The target is the endolytic peptidoglycan transglycosylase RlpA from Burkholderiales.

Target sequence: MALVTVERTDDEPDPDDDPEAGEELGRGGASWYGIRFHNRRTASGERFDMGALTAAHRTLPFGAMVCVRSLVNGKQVVVRVTDRGPGSPQRIIDLSRAAAEALDMLGTGIKQVALSKPSSVTGRCVR

Starting minibinder sequence: SRKLTKEELDELIKSLAEFILKELGKKYGVKDLEKSPEWYKKAYNLLKKEFDKIADLPEEEVYRKGVEILDEVIEEVKIILLNQ

The predicted pose of the binder on its target:
């Protein structure tokens, strides 16, 4: 039986709404797509749109919704998995430009993130 | 390494011009901004001015430096849009 979130704030999702919300899926490095790939097909067949909240992940199903939390600044964003990769073991996810912007990581370099399941009821990251 | 052809660079610039206007239109509530020939020409010309400076570099470098160009031109078009 999952521990209810009674000990947390009133703002948290009701535990009965989605017991899997907040489940951690992994931690690691993130980067983001450059301009080369805009409008090119991704592994899912969908064209890459830099303005959409999407990401590449090696194993999560296409269409999966993932909460990405920056371990640098605590910002979060929900992305939809549309592509495979990254190929480099230093990274676990590559973000669209829009997703990277939401996390304040449009600069260079790899930033550390935590991946988790968003609430299936609200579609939002669990705090 | 390989250089982008003039046609490939032009297609990149067109694609980025459309992207800039879609994003600014969405952010500032301007419907169909990317369909305005006037605004498209402004974004396109600003991008072309910057990309022409680096057109002779290897394609990897054009894509890398192009990220910075995109950010600069977004800001320039934003300023023009907000000053009208």
């Amino acid at each position: 039986m999952a521990l209810v979130t009674v000990e947390r704030t009133d703002d948290e999702p009701d535990p009965d709404d989605d017991p899997e919300a907040g489940e951690e899926l992994g931690r690691g490095g993130a980067s983001w797509y450059g301009i080369r790939f805009h409008n090119r097909r991704t592994a899912s067949g969908e064209r890459f749109d830099m303005g959409a909240l999407t990401a590449a992940h090696r194993t999560l199903p296409f269409g999966a919704m993932v909460c990405v939390r920056s371990l640098v600044n605590g910002k979060q964003v929900v992305v939809r998995v549309t592509d495979r990769g990254p190929g480099s073991p230093q990274r676990i996810i590559d973000l669209s430009r829009a997703a990277a912007e939401a996390l304040d990581m449009l600069g260079t370099g790899i930033k550390q993130v935590a991946l988790s399941k968003p609430s299936s009821v609200t579609g939002r990251c669990v705090r | 390494s390989r250089k982008l052809t003039k046609e490939e660079l032009d297609e990149l610039i067109k694609s980025l011009a459309e992207f800039i206007l879609k994003e600014l239109g969405k952010k500032y509530g301007v419907k169909d901004l990317e369909k305005s020939p006037e605004w498209y020409k402004k974004a396109y010309n600003l991008l072309k001015k910057e990309f022409d400076k680096i057109a002779d570099l290897p394609e990897e470098e054009v894509y890398r430096k192009g990220v910075e160009i995109l950010d600069e031109v977004i800001e320039e078009v934003k300023i023009i849009l907000l000053n009208q």

Every structure and every effect on binding described here is a computed prediction, not a measurement.

Suppose we introduce Val67→Asp in the binder's third helix. What happens to binding?

Prediction: Binding increases. Val67 rests against the target's Trp32, whereas Asp67 meets the target's Gly34 and Ile35 and hydrogen-bonds to the Ile35 backbone. A carboxylate can accept a hydrogen bond that valine's side chain cannot, which probably explains the gain. This mutant becomes the template, the best design so far, on which further mutations are made.

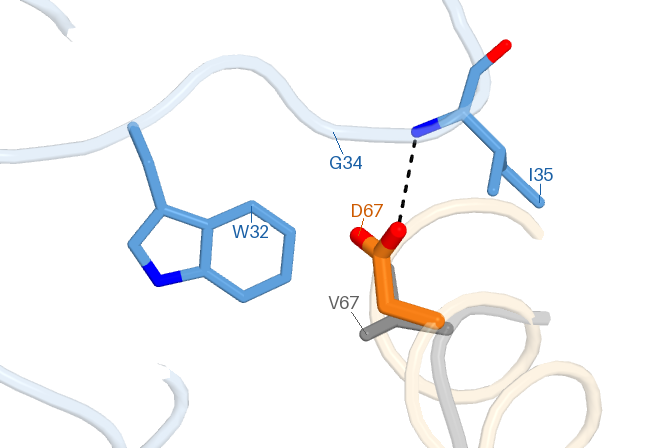
Val67→Asp beside target Trp32, Gly34 and Ile35, with the old side chain gray, the new one orange and target residues blue. Here and below, any dashes link polar atoms that lie close in one sampled model; the text goes by what most predictions agree on, which may be fewer bonds.

What do Phe19→Leu and Ile74→Leu together do to affinity for the target?

Prediction: They lower it sharply. Phe19, in the binder's first helix, spans target Met50 and Arg97, but the smaller leucine reaches only Met50. Position 74, in the third helix, grazes Arg97 either way. The lost ring is the likelier culprit, and a new salt bridge from binder Glu23 to Arg97 does not compensate.

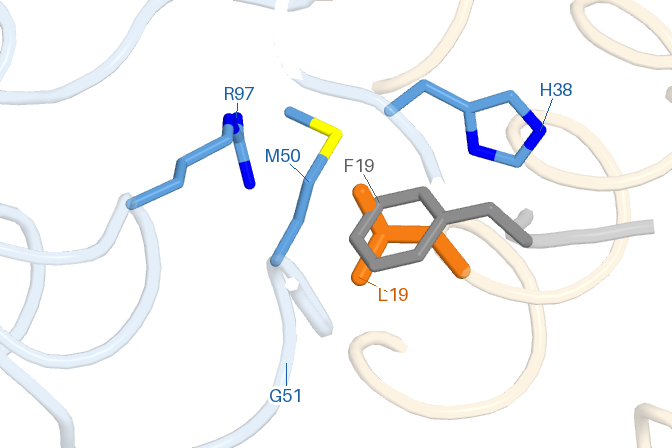
Phe19→Leu with target His38, Met50, Gly51 and Arg97.

Compared with the template, does a mutant carrying Phe19→Met and Phe51→Arg have improved binding?

Prediction: No, binding declines steeply. Met19 keeps target Met50 but loses Arg97. In the second helix, Arg51 gives up the nonpolar contact of Phe51 with target Ile35. Binder Leu12 also leaves Ile35, while binder Ser15 gains a hydrogen bond to target His38. Either mutation could be responsible.

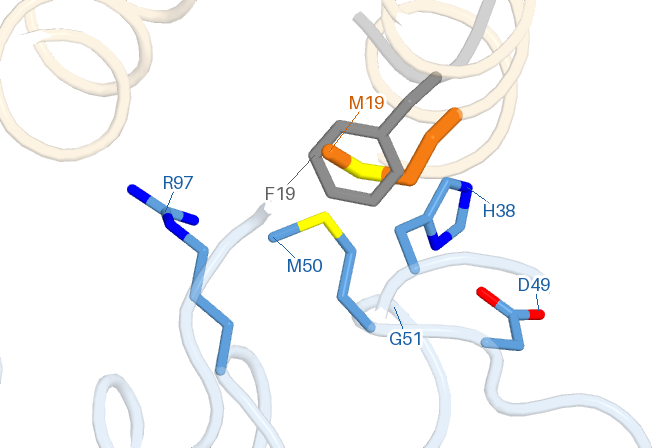
Phe19→Met among target His38, Asp49, Met50, Gly51 and Arg97.

Could Phe19→Met with Ile74→Val boost binding?

Prediction: No, the pair likely reduces it greatly. Val74, like isoleucine, only skims target Arg97. Met19 again holds target Met50 without Arg97, and binder Leu12 loses target Ile35. A flexible chain seems a poor substitute for a flat ring, although the two mutations are not separated here.

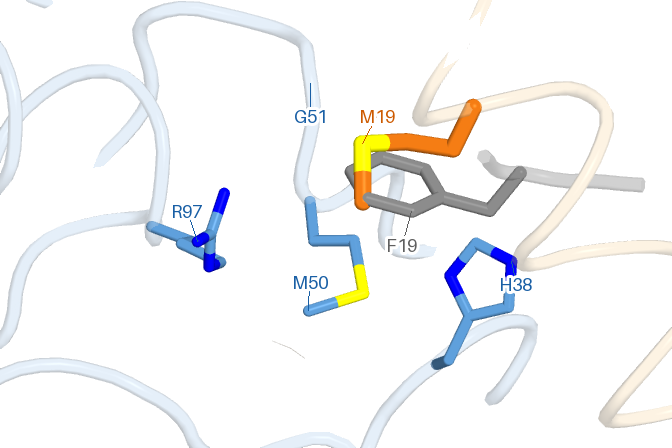
Phe19→Met near target His38, Met50, Gly51 and Arg97.

What is your best estimate: does Leu70→Tyr strengthen, weaken or preserve binding?

Prediction: It weakens binding considerably, by this estimate. Leu70, in the third helix, lies against target Arg97, and tyrosine extends to target Ile35 as well. However, binder Tyr63 loses Ile35, and binder Phe19 trades Arg97 for target Gly51. The larger side chain appears to gain its contact by displacing its neighbours.

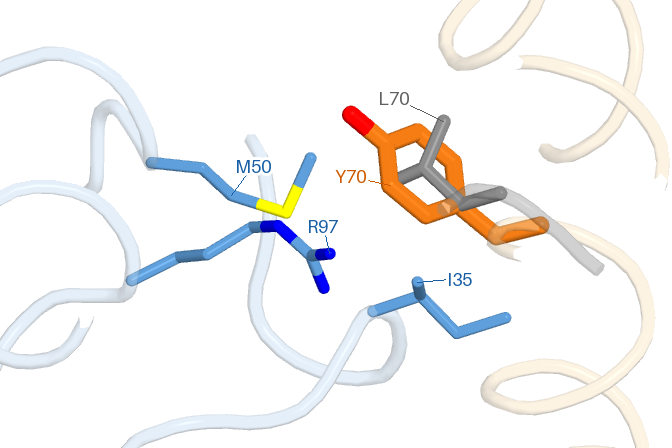
Leu70→Tyr with target Ile35, Met50 and Arg97.

Would the mutant with Phe19→Tyr and Asp67→Glu bind less well than the template?

Prediction: Yes, less well. Glu67 retains the hydrogen bond to the target's Ile35 backbone and adds contact with target Trp32. But Tyr19 loses target Arg97, and binder Phe51 comes away from Ile35. The added hydroxyl, the longer acid or both may disturb the fit.

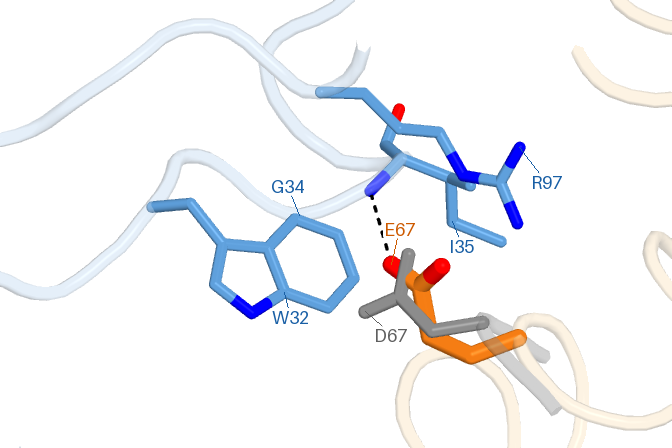
Asp67→Glu with target Trp32, Gly34, Ile35 and Arg97.

If we introduce Asp67→Met, what happens to binding?

Prediction: Binding decreases. Methionine covers target Trp32, Gly34 and Ile35, but the backbone hydrogen bond disappears, as does the contact of binder Phe51 with Ile35. Valine and methionine both fall short of aspartate, suggesting that a well-placed polar group matters more here than nonpolar surface.

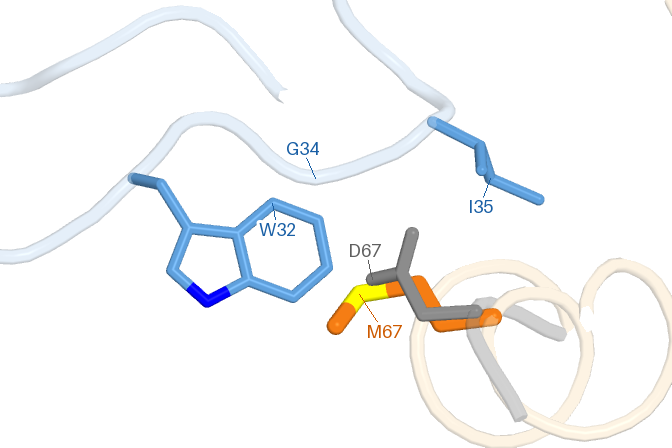
Asp67→Met beside target Trp32, Gly34 and Ile35.

What does Leu16→Phe do to affinity?

Prediction: It lowers it markedly. Leu16, in the first helix, sits against target Ile35, and phenylalanine adds target His38 and Met50. Binder Ser15 gains a hydrogen bond to target Asn39 and binder Phe19 reaches target Gly51, while binder Leu12 loses Ile35. These contacts, mostly gains, do not explain the result, though crowding is possible.

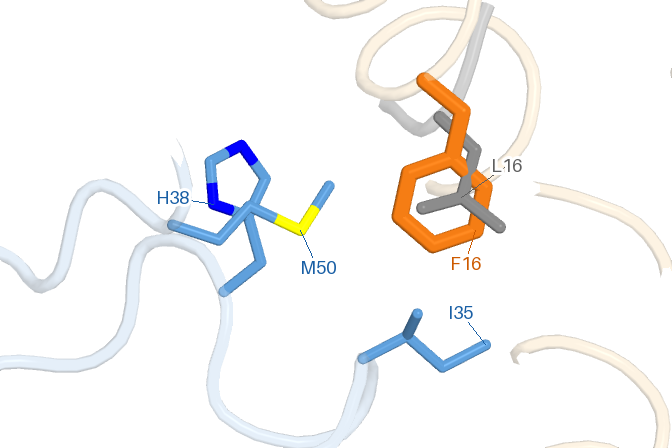
Leu16→Phe with target Ile35, His38 and Met50.

Does the Gly66→Ser mutant improve on the template's binding?

Prediction: No, binding declines greatly. This third-helix position only brushes target Ile35 with either residue. Yet binder Leu12 and Phe51 both lose Ile35, and binder Phe19 loses target Arg97. With changes in both other helices, a reasonable inference is that even a small side chain here upsets how the bundle fits together.

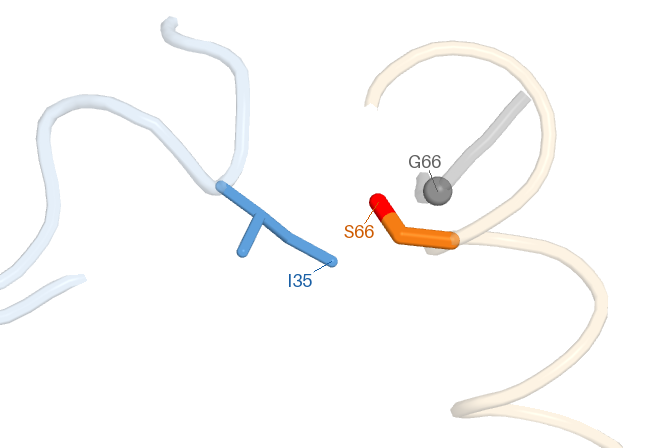
Gly66→Ser next to target Ile35.

Could Tyr63→Glu with Asp71→Tyr tighten the binder's hold?

Prediction: No, the pair likely reduces binding. In the third helix, Glu63 keeps the contact of Tyr63 with target Arg36 but swaps target Ile35 for Gly34. Neutral Tyr71 cannot maintain the salt bridge to target Arg97. Binder Asp67 takes over that bridge and loses its backbone hydrogen bond, while binder Phe19 shifts off Arg97. One acid apparently cannot do both jobs.

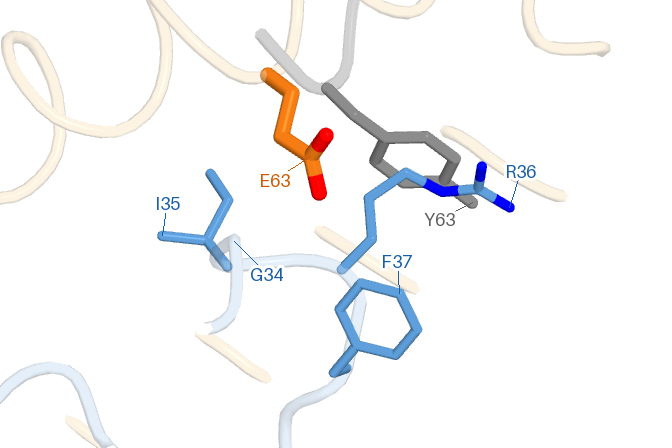
Tyr63→Glu with target Gly34, Ile35, Arg36 and Phe37.

Would you estimate that Glu23→Tyr with Tyr63→Trp strengthens, weakens or preserves binding?

Prediction: The pair strengthens it, by this estimate. Glu23, in the first helix, hardly reaches target Gly51, whereas Tyr23 lies against Glu101 on a target helix and hydrogen-bonds to it. A hydroxyl donor suits that acid better than another carboxylate would. Trp63 keeps target Ile35 and Arg36 under a broader ring. Either mutation may contribute, and both enter the template.

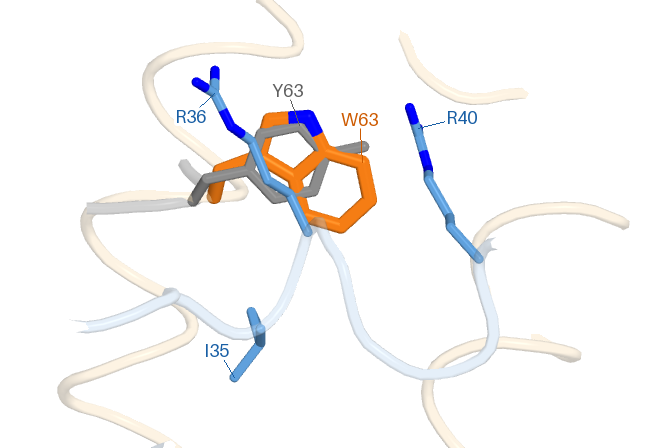
Tyr63→Trp with target Ile35, Arg36 and Arg40.

Would a mutant with Asp67→Phe and Leu70→Trp bind less well than this template?

Prediction: Yes, far less well. In the template, Asp67 hydrogen-bonds to the target's Ile35 backbone and Leu70 now touches target Met50. The mutant cannot be placed reliably on the target, so its contacts are unknown. Two bulky rings, one replacing a hydrogen-bond acceptor, may be more than this surface accommodates.

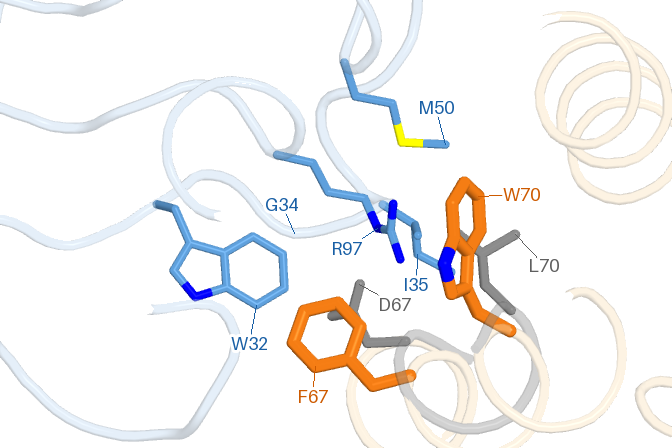
Asp67→Phe and Leu70→Trp laid onto the template's pose, with target Trp32, Gly34, Ile35, Met50 and Arg97.

Suppose we introduce Leu12→Ser and Ser15→Gly. What happens to binding?

Prediction: Binding increases. In the first helix, Ser12 gives up the leucine's contact with target Ile35, and Gly15, like serine, only grazes target His38 and Asn39. Binder Leu70 moves from target Met50 to Ile35, while binder Leu16 picks up Met50. Trimming these side chains may let the others settle better. Both mutations join the template.

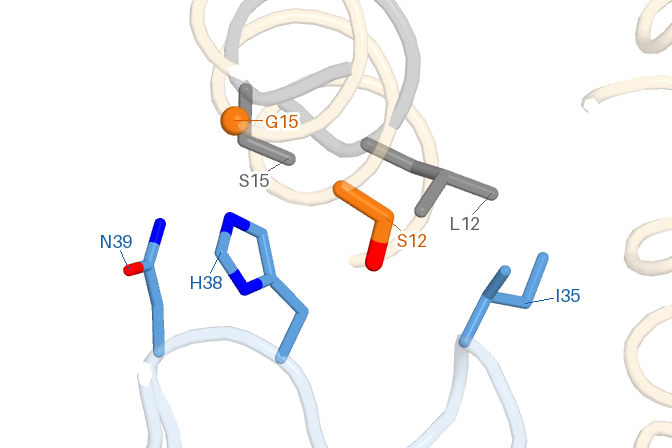
Leu12→Ser and Ser15→Gly with target Ile35, His38 and Asn39.

What does Phe19→Leu, on its own, do to affinity?

Prediction: It lowers it drastically. In the template, Phe19 spans target Met50, Gly51 and Arg97, linking a loop to a helix. With leucine, no dependable bound arrangement emerges. This mutant isolates position 19 and supports the earlier suspicion that the phenyl ring matters.

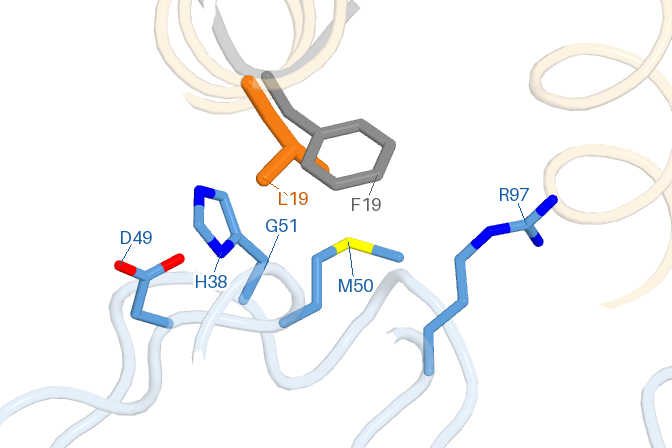
Phe19→Leu among target His38, Asp49, Met50, Gly51 and Arg97.

Against the template, is binding improved by Gly15→Tyr with Trp63→Tyr?

Prediction: No, it declines sharply. Tyr15 makes fuller contact with target His38 than glycine does, and Tyr63 still meets target Ile35 and Arg36, but binder Leu70 loses Ile35. Bulk at position 15 may undo the closer fit, or the smaller ring at 63 may be costly.

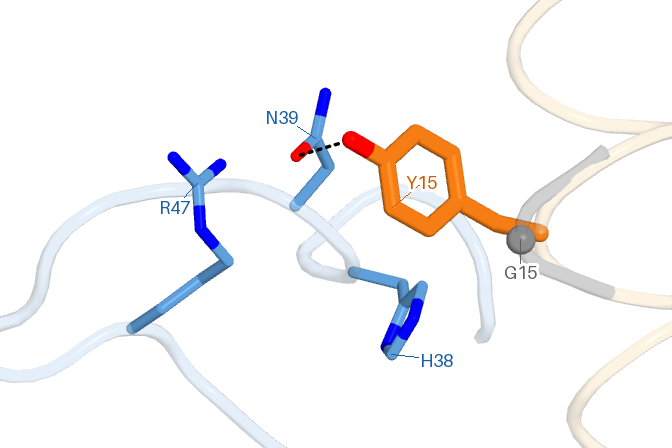
Gly15→Tyr with target His38, Asn39 and Arg47.

Could Tyr23→Met with Glu60→Arg boost binding?

Prediction: No, the pair likely reduces it substantially. Met23 loses both the hydrogen bond and the packing with target Glu101, although binder Leu70 gains target Arg97. Position 60, in the third helix, has no lasting contact with the target in either form. That points toward the loss of Tyr23, but the charge reversal could also matter.

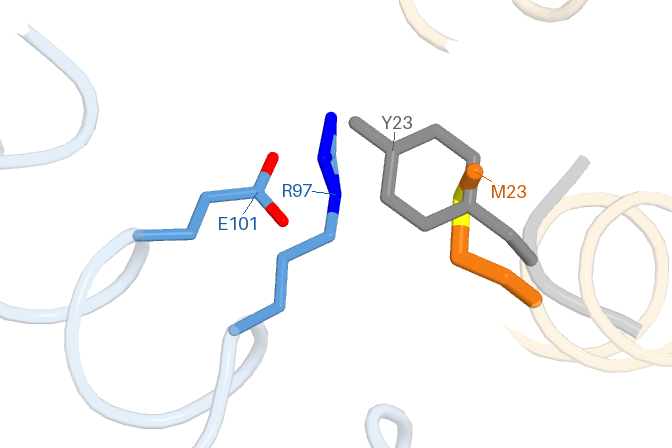
Tyr23→Met with target Arg97 and Glu101.

By your estimate, do Leu16→Gln and Phe51→Leu strengthen, weaken or preserve binding?

Prediction: They weaken it greatly. Gln16 keeps target Ile35 but loses target Met50, which binder Leu70 picks up, and the shorter Leu51 no longer holds Ile35. Each mutation plausibly erodes the nonpolar cover around that isoleucine, one through polarity and the other through reach.

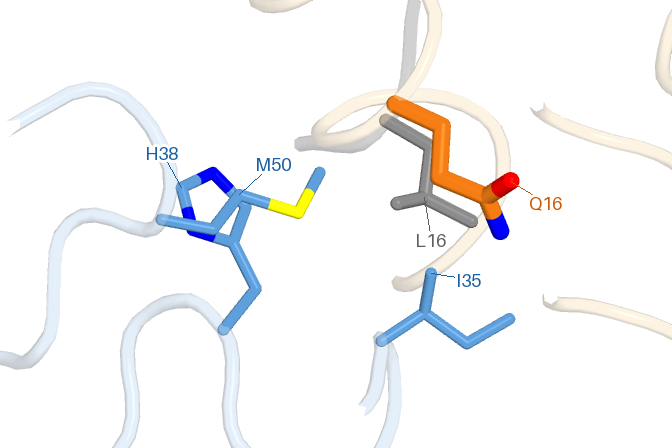
Leu16→Gln with target Ile35, His38 and Met50.

Would the Asp71→Phe mutant bind less well than the template?

Prediction: Yes, much less well. Phenylalanine finds a nonpolar partner in target Leu106 but forfeits the salt bridge to target Arg97. Since this is the only mutation, the charge pair appears to be worth considerably more than the new packing.

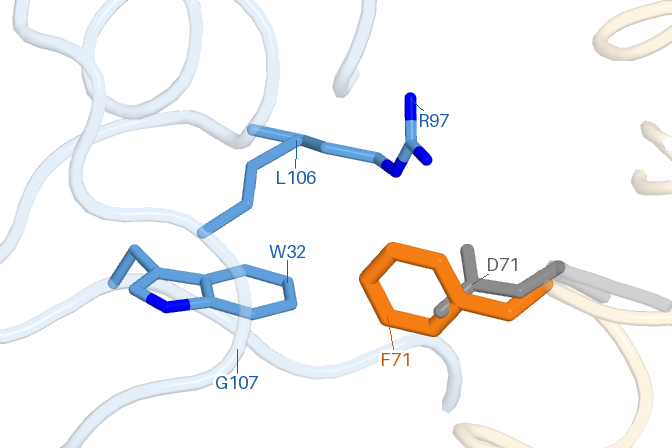
Asp71→Phe with target Trp32, Arg97, Leu106 and Gly107.

If we introduce Phe51→His, what happens to binding?

Prediction: Binding decreases. Phe51 rests against target Ile35, which the smaller, more polar histidine scarcely reaches. A salt bridge from binder Glu59 to target Arg36 appears but does not make up the difference, suggesting that position 51 needs a large nonpolar ring.

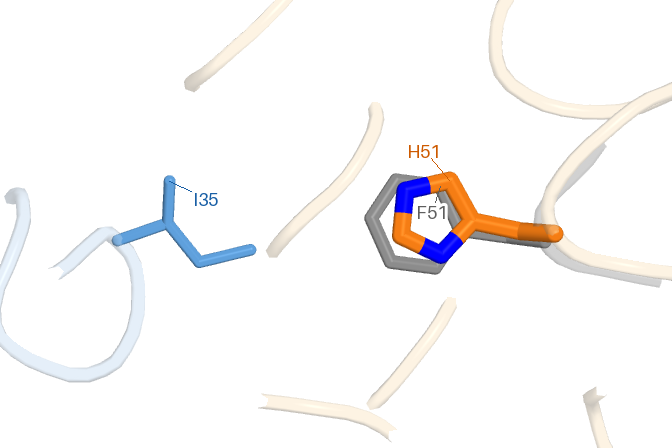
Phe51→His next to target Ile35.

The best design overall therefore carries Leu12→Ser, Ser15→Gly, Glu23→Tyr, Tyr63→Trp and Val67→Asp. It is predicted to bind far better than the starting design, with a confidently modelled interface.

Final sequence: SRKLTKEELDESIKGLAEFILKYLGKKYGVKDLEKSPEWYKKAYNLLKKEFDKIADLPEEEVWRKGDEILDEVIEEVKIILLNQ

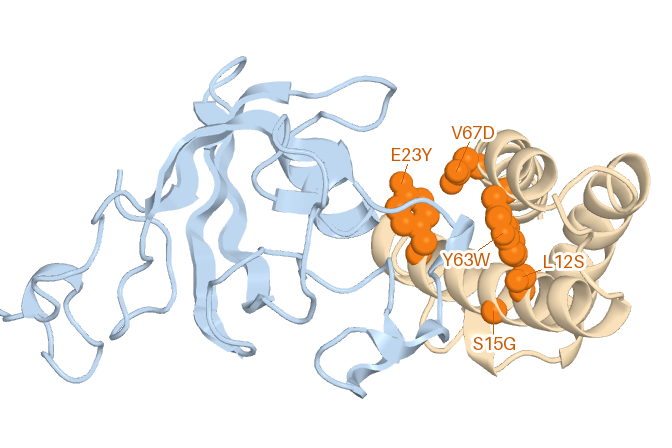
The whole final complex, with the target pale blue, the binder pale orange and the side chains that differ from the start as orange spheres.

So what does this target want from a binder? The predictions favor a nonpolar enclosure for target Ile35, built from binder Leu16, Phe51, Trp63 and Leu70, with a short acid, binder Asp67, hydrogen-bonding to the Ile35 backbone. They favor engaging target Arg97 in two ways, through a salt bridge from binder Asp71 and through the ring of binder Phe19, which also covers target Met50 and Gly51. Binder Tyr23 adds an aromatic hydrogen-bond donor for target Glu101, although its benefit is never separated from that of Trp63.

The predictions also favor small residues at binder positions 12 and 15, taken together, and glycine at 66. They disfavor extra bulk at 16 and 70, smaller or more polar replacements for the rings at 19 and 51, and nonpolar replacements for the acids at 67 and 71. Across these mutants, gaining a new contact is no guarantee of better predicted binding, especially when it loosens the hold on target Ile35 or Arg97.